# A nanobody interface on glycine cleavage system protein H

A loop tryptophan is the most distinctive residue of this site on glycine cleavage system protein H from Crossiella. It lies just before a short strand carrying a phenylalanine and an aspartate, and several leucines and a neighbouring arginine–aspartate pair also contribute to the surface.

Target sequence: MFVGHQTLRFTRDHTWVRLQGDTLRVGLTEVLTGGLTGLVEVGLPPLGGALHLLAPCGFLATRTWFGDLFTPAAGLVSERNELLFEDPGLVVRDPYESGWLFELRHTGDPLAGTLDGADYLELVSQVL

Starting nanobody sequence: EVQLVESGGGLVQAGGSLRLSCVASGINFDLYDMAWYRQPPGNERDWVATILAGLGLRADSVKGRFTVSRDNAKNTLYLQMNSLEPEDTATYYCWDEIRKIWGQGTLVTVSS

This is the structural model for those sequences.
Amino acid sequence: MFVGHQTLRFTRDHTWVRLQGDTLRVGLTEVLTGGLTGLVEVGLPPLGGALHLLAPCGFLATRTWFGDLFTPAAGLVSERNELLFEDPGLVVRDPYESGWLFELRHTGDPLAGTLDGADYLELVSQVL
Amino acid sequence: EVQLVESGGGLVQAGGSLRLSCVASGINFDLYDMAWYRQPPGNERDWVATILAGLGLRADSVKGRFTVSRDNAKNTLYLQMNSLEPEDTATYYCWDEIRKIWGQGTLVTVSS
């Protein structure tokens, strides 16, 4: 549950971010991954690639559909979770730990507009 | 009052690009399915692309050419259309699945 991850920040696009120095680790929240059935492939951005807001940086593919992924912040990809190439199901089974997607080196304030856990919970509860 | 307003349509040559915008008032894009549909002249409205919980899904007919995205700070849904073909000629509509609201549409004409 995302509630137990107090160091994380969240976006309205159901991503989580963890800031450690000048790197930002990015993953998906259970709100997004809870709707993923039959996930067969995760596409991740290339190492050293430049990520731009509003541009696809990766994808999720199931047997029946294909969805573009977007970055919560601009930056250069410094790491990516290559375990997902062999076991994409980690994204669903363990979204906040082993199911992380990629890390990037950011500039500026990558947390601008992000929500803490309490505010994200409030956002999600307004739907339910 | 909830309202969806599309813009960005126009006449473009085949192979060209356009970006459509849908500005929404009184709704929260982060929490709801928002979509683009298109209606070719004399035909039904067909699904083009959807933002579903932050993911950009799209129909096979536009795969690799169109990208749906969302700017939450501006309450704006975008459709980036590249490599346009004459069969892409249609009125493009923004759709809110939860509230069952259509926009007024924006016409895209792709000439050969």

All structures and binding effects here are model predictions, and experiments might show otherwise. Residues are numbered sequentially along each chain, not by an antibody scheme.

In the starting design, CDR2 residue Leu55 packed against target Leu32, Leu60, Trp65 and Leu69. Binder Asp30, Arg58 and Arg70 formed salt bridges with target Arg12, Asp68 and Asp13, respectively, while framework residues rested on target Leu54, Pro56 and Phe70. Each variant was made from the incumbent, the best design up to that point, and compared with it. All changes refer to the binder.

## CDR2 and the target strand

Gly56Ser placed a small polar side chain on a CDR2 residue whose backbone was hydrogen-bonded to that of target Asp68. Predicted affinity went down, and the variant had no reliable docked structure. Glycine fits tight spaces and adopts backbone angles that other residues resist, and either property may have mattered here.

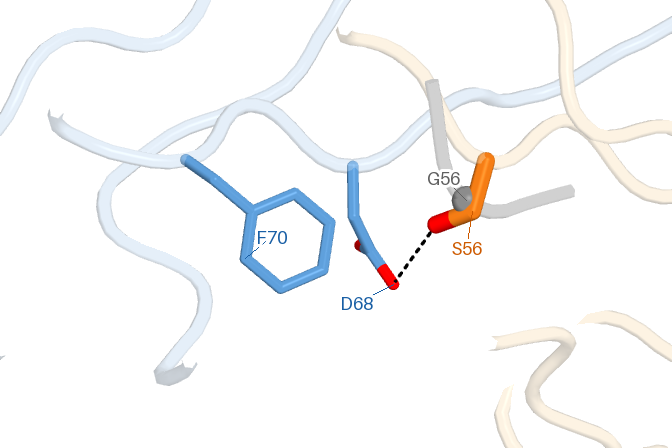
Gly56Ser near target Asp68 and Phe70, with the old residue in gray, the new one in orange and target residues in blue. Here and below, any dashes link polar atoms that lie close in one sampled model; only those that persist from model to model count as bonds in the text.

Gly56Ile put a branched hydrocarbon at the same backbone contact with target Asp68. Following this change, the nanobody was predicted to bind more weakly, again without a dependable pose. Since polar and nonpolar replacements both fared poorly, the likely problem was having a side chain at all.

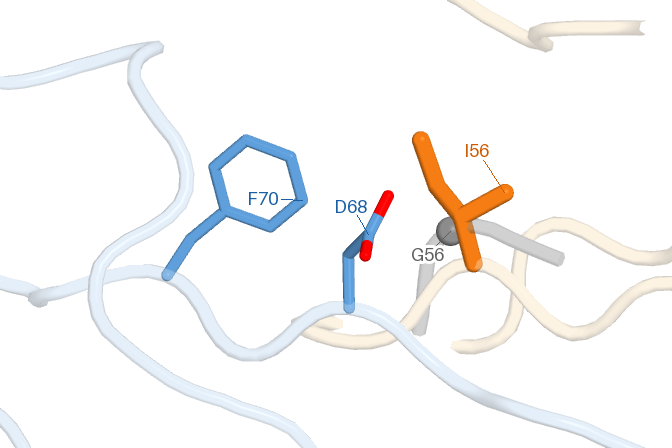
Gly56Ile near target Asp68 and Phe70.

Gly54Ala added a methyl group to a CDR2 residue that only grazed target Asp13, Asp68 and Phe70. Computed binding was enhanced, and this variant became the incumbent. Ala54 formed backbone hydrogen bonds with target Asp13 and Phe70. Binder Leu52 now packed on target Leu32, and binder Ala53 on target Asp13 and His14, although framework Ser69 and Asn72 lost their packing on target Leu54 and Arg12, respectively. Alanine may have steadied the loop in a shape suited to backbone pairing.

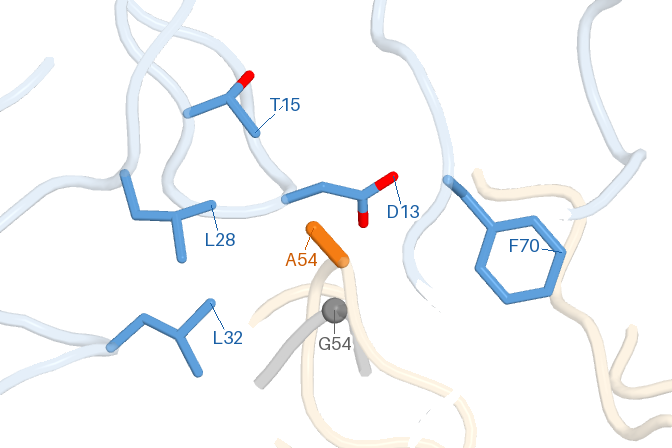
Gly54Ala among target Asp13, Thr15, Leu28, Leu32 and Phe70.

Ala54Trp installed the largest side chain on the residue now bonded to target Asp13 and Phe70. The modelled interaction was severely undermined, and no credible pose emerged. A position held so close to the target backbone probably had room for a methyl group but not an indole.

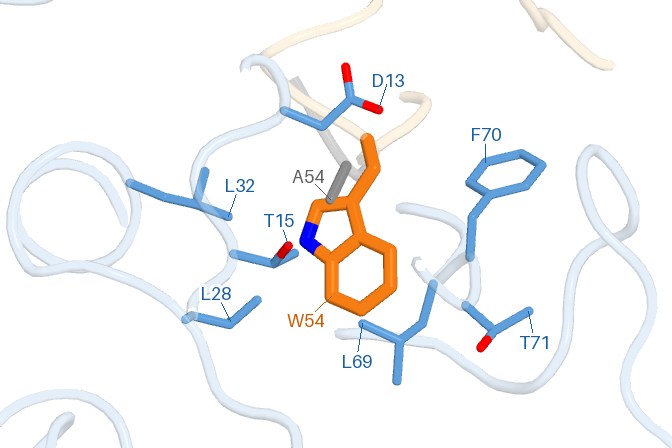
Ala54Trp with target Asp13, Thr15, Leu32, Leu69 and Phe70 around it.

Ile51Tyr altered a CDR2 residue that made only glancing contact with target Phe70. The binder bearing it was predicted to hold the target far less well than the incumbent and could not be placed with confidence. So slight an original contact did not explain the loss; the isoleucine may instead have supported the loop from within the nanobody.

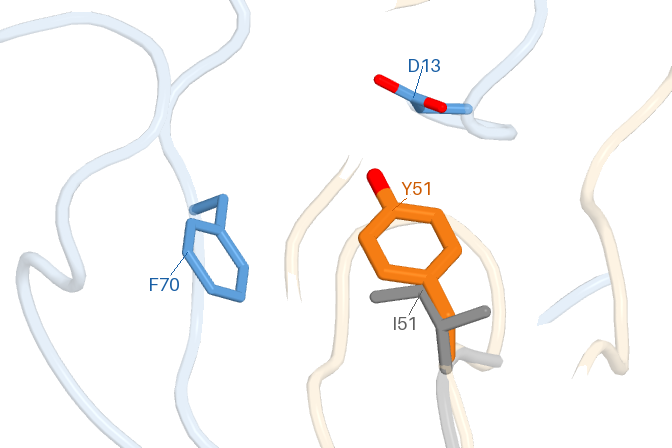
Ile51Tyr near target Asp13 and Phe70.

Gly56Thr tested a branched, polar residue at the backbone bond to target Asp68, now alongside Ala54. With this change, the complex was expected to form far less readily. Its geometry was uncertain, but the result agreed with the serine and isoleucine variants in suggesting little tolerance for a side chain.

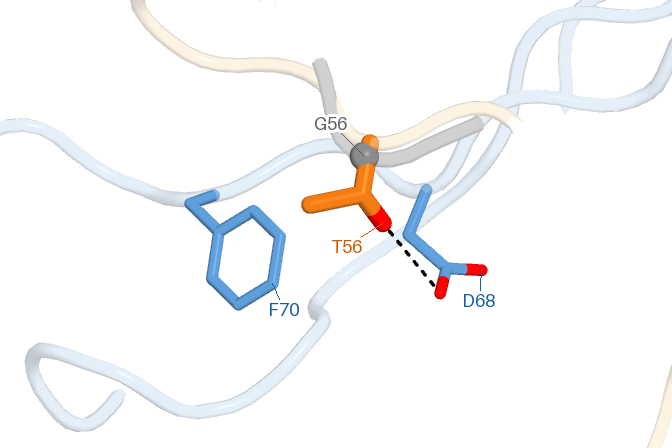
Gly56Thr near target Asp68 and Phe70.

Gly56Arg + Leu57Ile + Arg58Tyr rewrote the segment running along the target strand. In the incumbent, Gly56 bonded to target Asp68 and Leu57 packed on target Trp65. Arg58 packed on target Phe66, hydrogen-bonded to its backbone and formed the salt bridge with target Asp68. Predicted affinity fell steeply, leaving no trustworthy pose. Losing the glycine or the positive charge at position 58 could each have contributed, but the effects could not be separated.

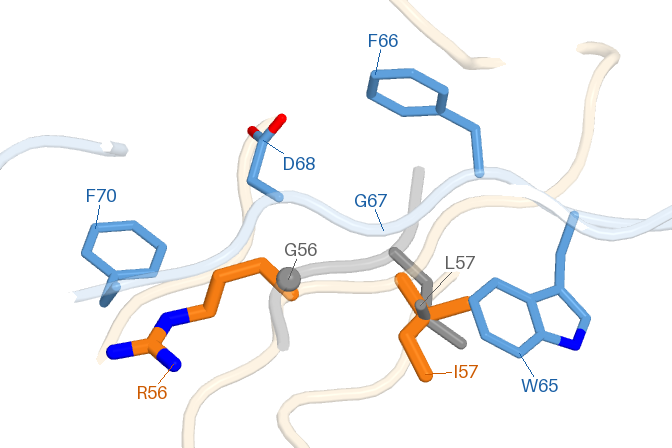
The Gly56Arg and Leu57Ile changes beside target Trp65, Phe66, Gly67, Asp68 and Phe70.

Ala53Met + Gly56Gln + Arg58Ile enlarged the alanine packed on target Asp13, His14 and Leu32, and replaced both residues that engaged target Asp68. Following these changes, computed binding was much weaker, and the docking was unresolved. This variant also lacked the glycine and the salt-bridging charge, so it said little about methionine itself.

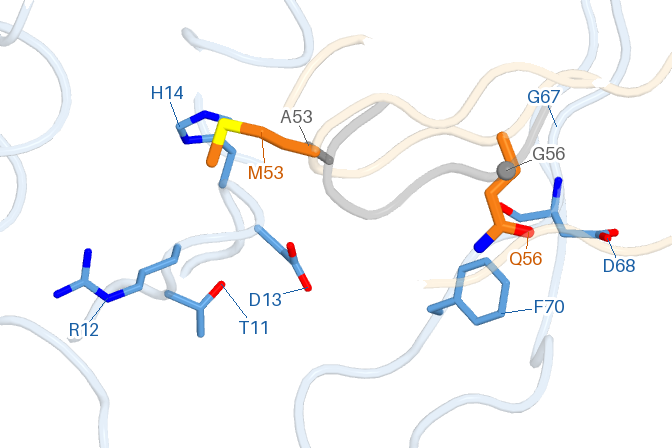
The Ala53Met and Gly56Gln changes, laid onto the incumbent's pose, near target Arg12, Asp13, His14, Asp68 and Phe70.

## CDR1 and CDR3

Asp30Asn + Tyr32His + Ile98Leu changed the CDR1 partner of target Arg12, a CDR1 tyrosine with no lasting contact, and a CDR3 residue packed on target Leu128. Predicted binding was greatly diminished, with no convincing pose. Neutral asparagine cannot form the salt bridge with target Arg12, which made it a plausible cause, though it was not tested alone.

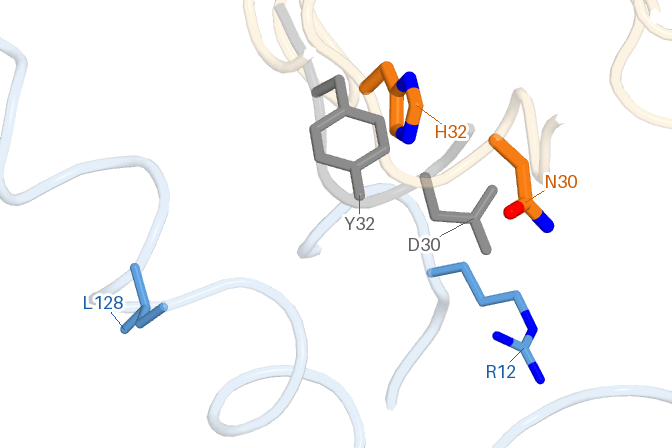
The Asp30Asn and Tyr32His changes, with target Arg12 and Leu128.

Arg99Leu removed the charge from a CDR3 residue that packed on target Leu128. The modelled interaction was essentially undisturbed, and the incumbent was retained. Leu99 made no persistent contact, suggesting that the arginine's packing on the target's C-terminal residue had been worth little.

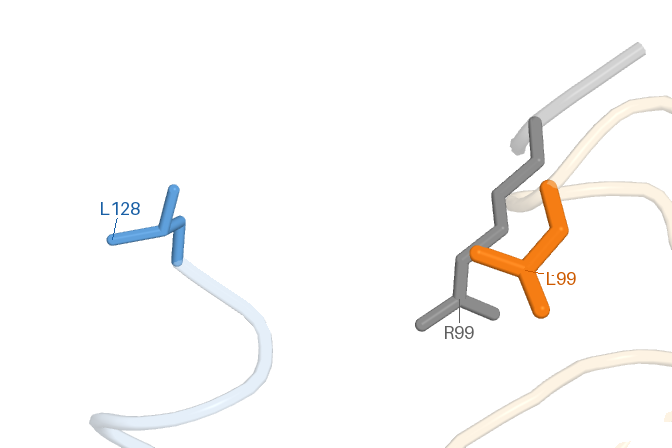
Arg99Leu near target Leu128.

Tyr32Asp exchanged the CDR1 tyrosine, which had no stable contact, for an acid. This binder was predicted to hold the target about as well as the incumbent and was not adopted. Asp32 likewise stayed clear of the target, which probably explained the tolerance. Elsewhere, framework Lys63 came to pack on target Phe66.

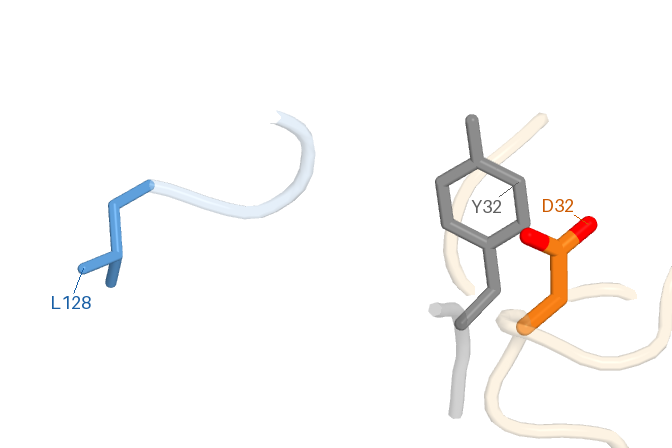
Tyr32Asp, with target Leu128.

Leu31Gln made a CDR1 residue polar where the leucine had no consistent target contact. The complex was expected to form about as readily, so the incumbent stood. Gln31 packed on target Leu123, and binder Lys63 again met target Phe66, but neither contact brought an evident benefit.

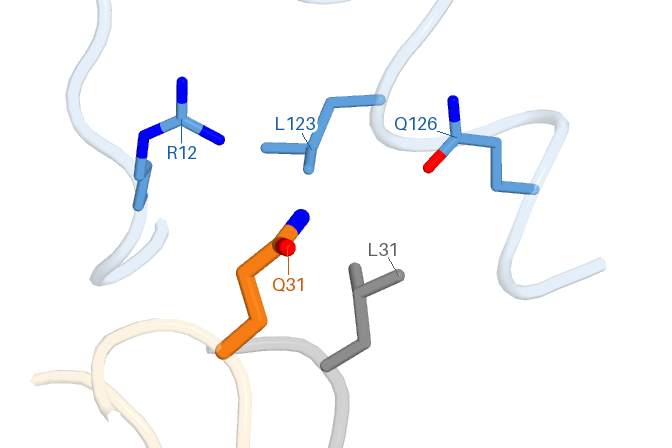
Leu31Gln near target Arg12, Leu123 and Gln126.

## CDR2 between the target's helix and strand

Arg58Lys kept the positive charge on the residue that paired with target Asp68 and both packed on and hydrogen-bonded to target Phe66. Predicted affinity rose sharply, and the variant became the incumbent. Lys58 retained all these interactions, while binder Lys63 packed on target Phe66. That addition had also appeared in neutral variants, so the contacts did not account for the gain. The smaller charged group may simply have fitted better.

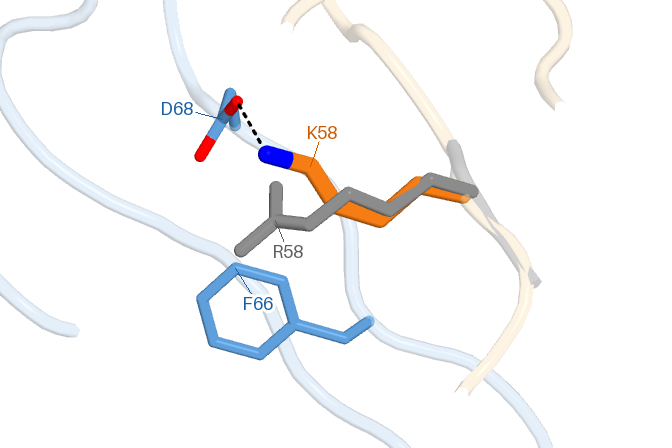
Arg58Lys beside target Phe66 and Asp68.

Leu52Phe + Ala53Gly + Leu57Ile changed CDR2 residues on both sides of Leu55. Leu52 had packed on target Leu32, Ala53 on target Asp13, His14 and Leu32, and Leu57 on target Trp65. Following these changes, the nanobody was predicted to bind more strongly, and all were carried forward in the new incumbent. Phe52 covered both Leu32 and Gly35 of the target helix, while Gly53 only brushed the alanine's former partners. Ile57 stayed on target Trp65, where binder Leu55 now also packed. An aromatic ring can lie well over a helical glycine, but no single change could be credited.

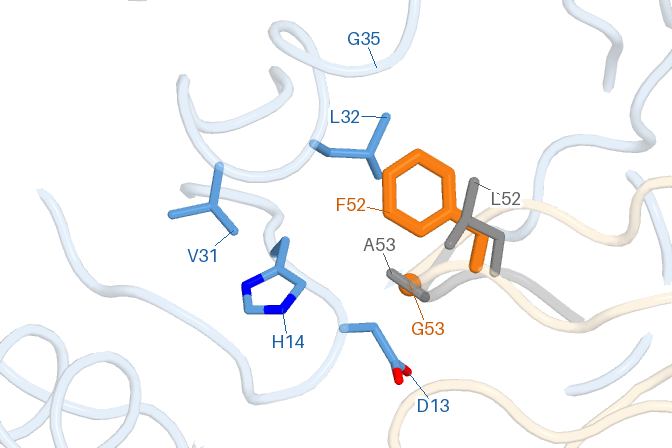
The Ala53Gly and Leu52Phe changes near target Asp13, His14, Val31, Leu32 and Gly35.

Gly56Ser was repeated in this remodelled loop, where the glycine still bonded to target Asp68. Computed binding was greatly diminished. This time a pose was obtained, and Ser56 kept the backbone bond. Binder Leu55 and Ile57 gained packing on target Gly67, and Ile57 also on target Phe66. However, binder Phe52, Lys58 and Ser69 lost their packing on target Gly35, Phe66 and Phe70, respectively. Even a small side chain appeared to shift the loop's seating, a reading compatible with every replacement at this position.

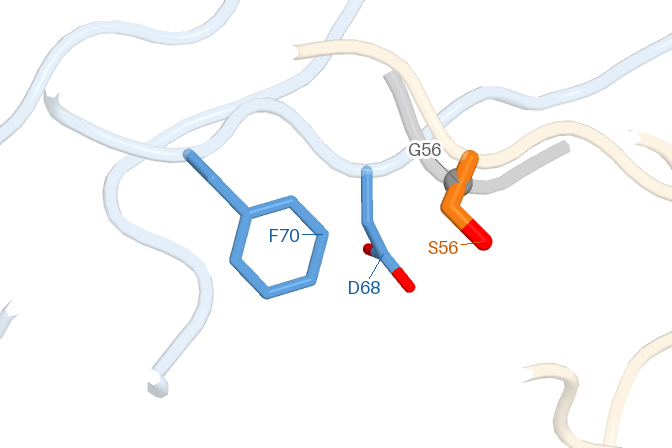
Gly56Ser in the remodelled loop, near target Asp68 and Phe70.

## CDR1 and the adjoining interface

Tyr32Leu shortened the CDR1 residue that now lightly touched target His14 and Val31. The predicted interaction was largely unaffected, and the incumbent remained. Leu32 of the binder made no steady contact. Together with the aspartate result, this suggested that the position contributed little.

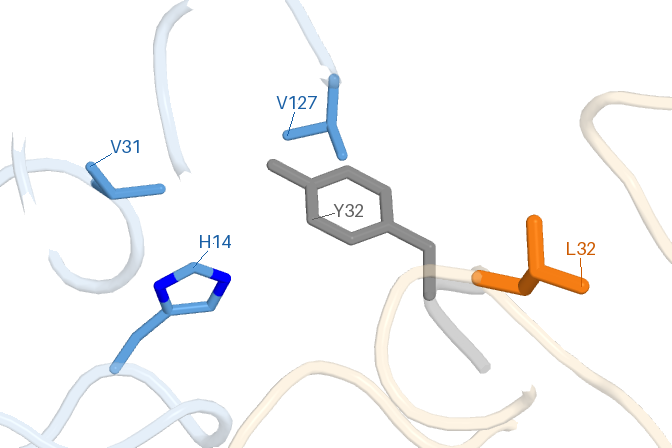
Tyr32Leu near target His14, Val31 and Val127.

Asn28Lys + Asp30Gly + Gly56Ser combined changes at a CDR1 asparagine without regular contacts, the salt bridge to target Arg12, and the backbone bond to target Asp68. This binder was predicted to hold the target far less well than the incumbent. Lys28 brought a like charge close to target Arg12, and Gly30 lost the contact. Ser56 kept its bond and binder Leu55 gained target Gly67, but binder Phe52 and Lys58 again lost packing on target Gly35 and Phe66. Gly56Ser alone had caused a large loss, so the cost of the seemingly unfavorable CDR1 charges was unknown.

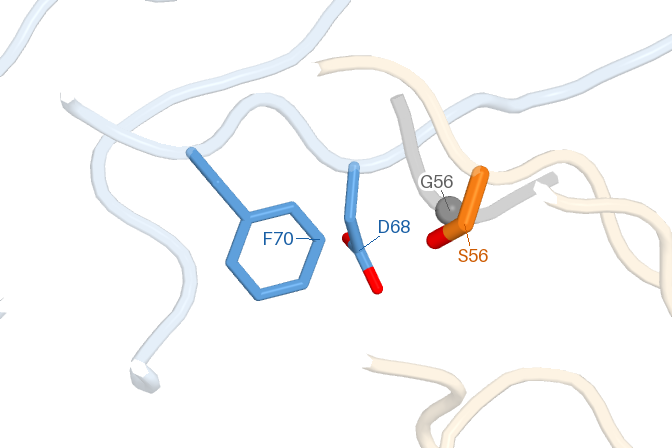
The Gly56Ser change of the combined variant, near target Asp68 and Phe70.

## What the target wants from a binder

The best design carried Leu52Phe + Ala53Gly + Gly54Ala + Leu57Ile + Arg58Lys, all in CDR2. It was predicted to bind far better than the starting nanobody, with a confidently modelled interface.

Final sequence: EVQLVESGGGLVQAGGSLRLSCVASGINFDLYDMAWYRQPPGNERDWVATIFGALGIKADSVKGRFTVSRDNAKNTLYLQMNSLEPEDTATYYCWDEIRKIWGQGTLVTVSS

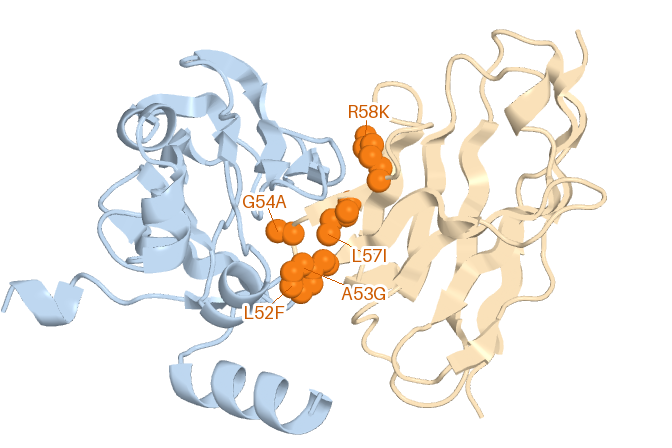
The final complex, with the target in pale blue, the binder in pale orange and side chains that differ from the start as orange spheres.

The predictions favored a CDR2 that paired its backbone closely with the target: binder Ala54 with target Asp13 and Phe70, Gly56 with target Asp68, and Lys58 with target Phe66. Position 54 did best with alanine, position 56 with glycine, and position 58 with lysine, whose charge complemented target Asp68.

Hydrophobic side chains filled out the contact. Binder Leu55, never varied, lay against target Leu32, Leu60, Trp65 and Leu69. Binder Phe52 on the target helix and Ile57 on target Trp65 were favored as a set with Gly53. Around this core, binder Asp30 and Arg70 matched the charges of target Arg12 and Asp13, though neither was tested alone. Framework Asn72 hydrogen-bonded to target Asp13, and binder Lys63, Thr67, Ser69 and Asp71 packed on target Phe66, Pro56, Phe70 and Leu54, respectively.

Binder positions 31, 32 and 99 tolerated the single changes tried, without gain. The predictions argued against replacing Gly56 or introducing large aromatics at positions 51 and 54 and, less certainly, against removing the charges at positions 30 and 58.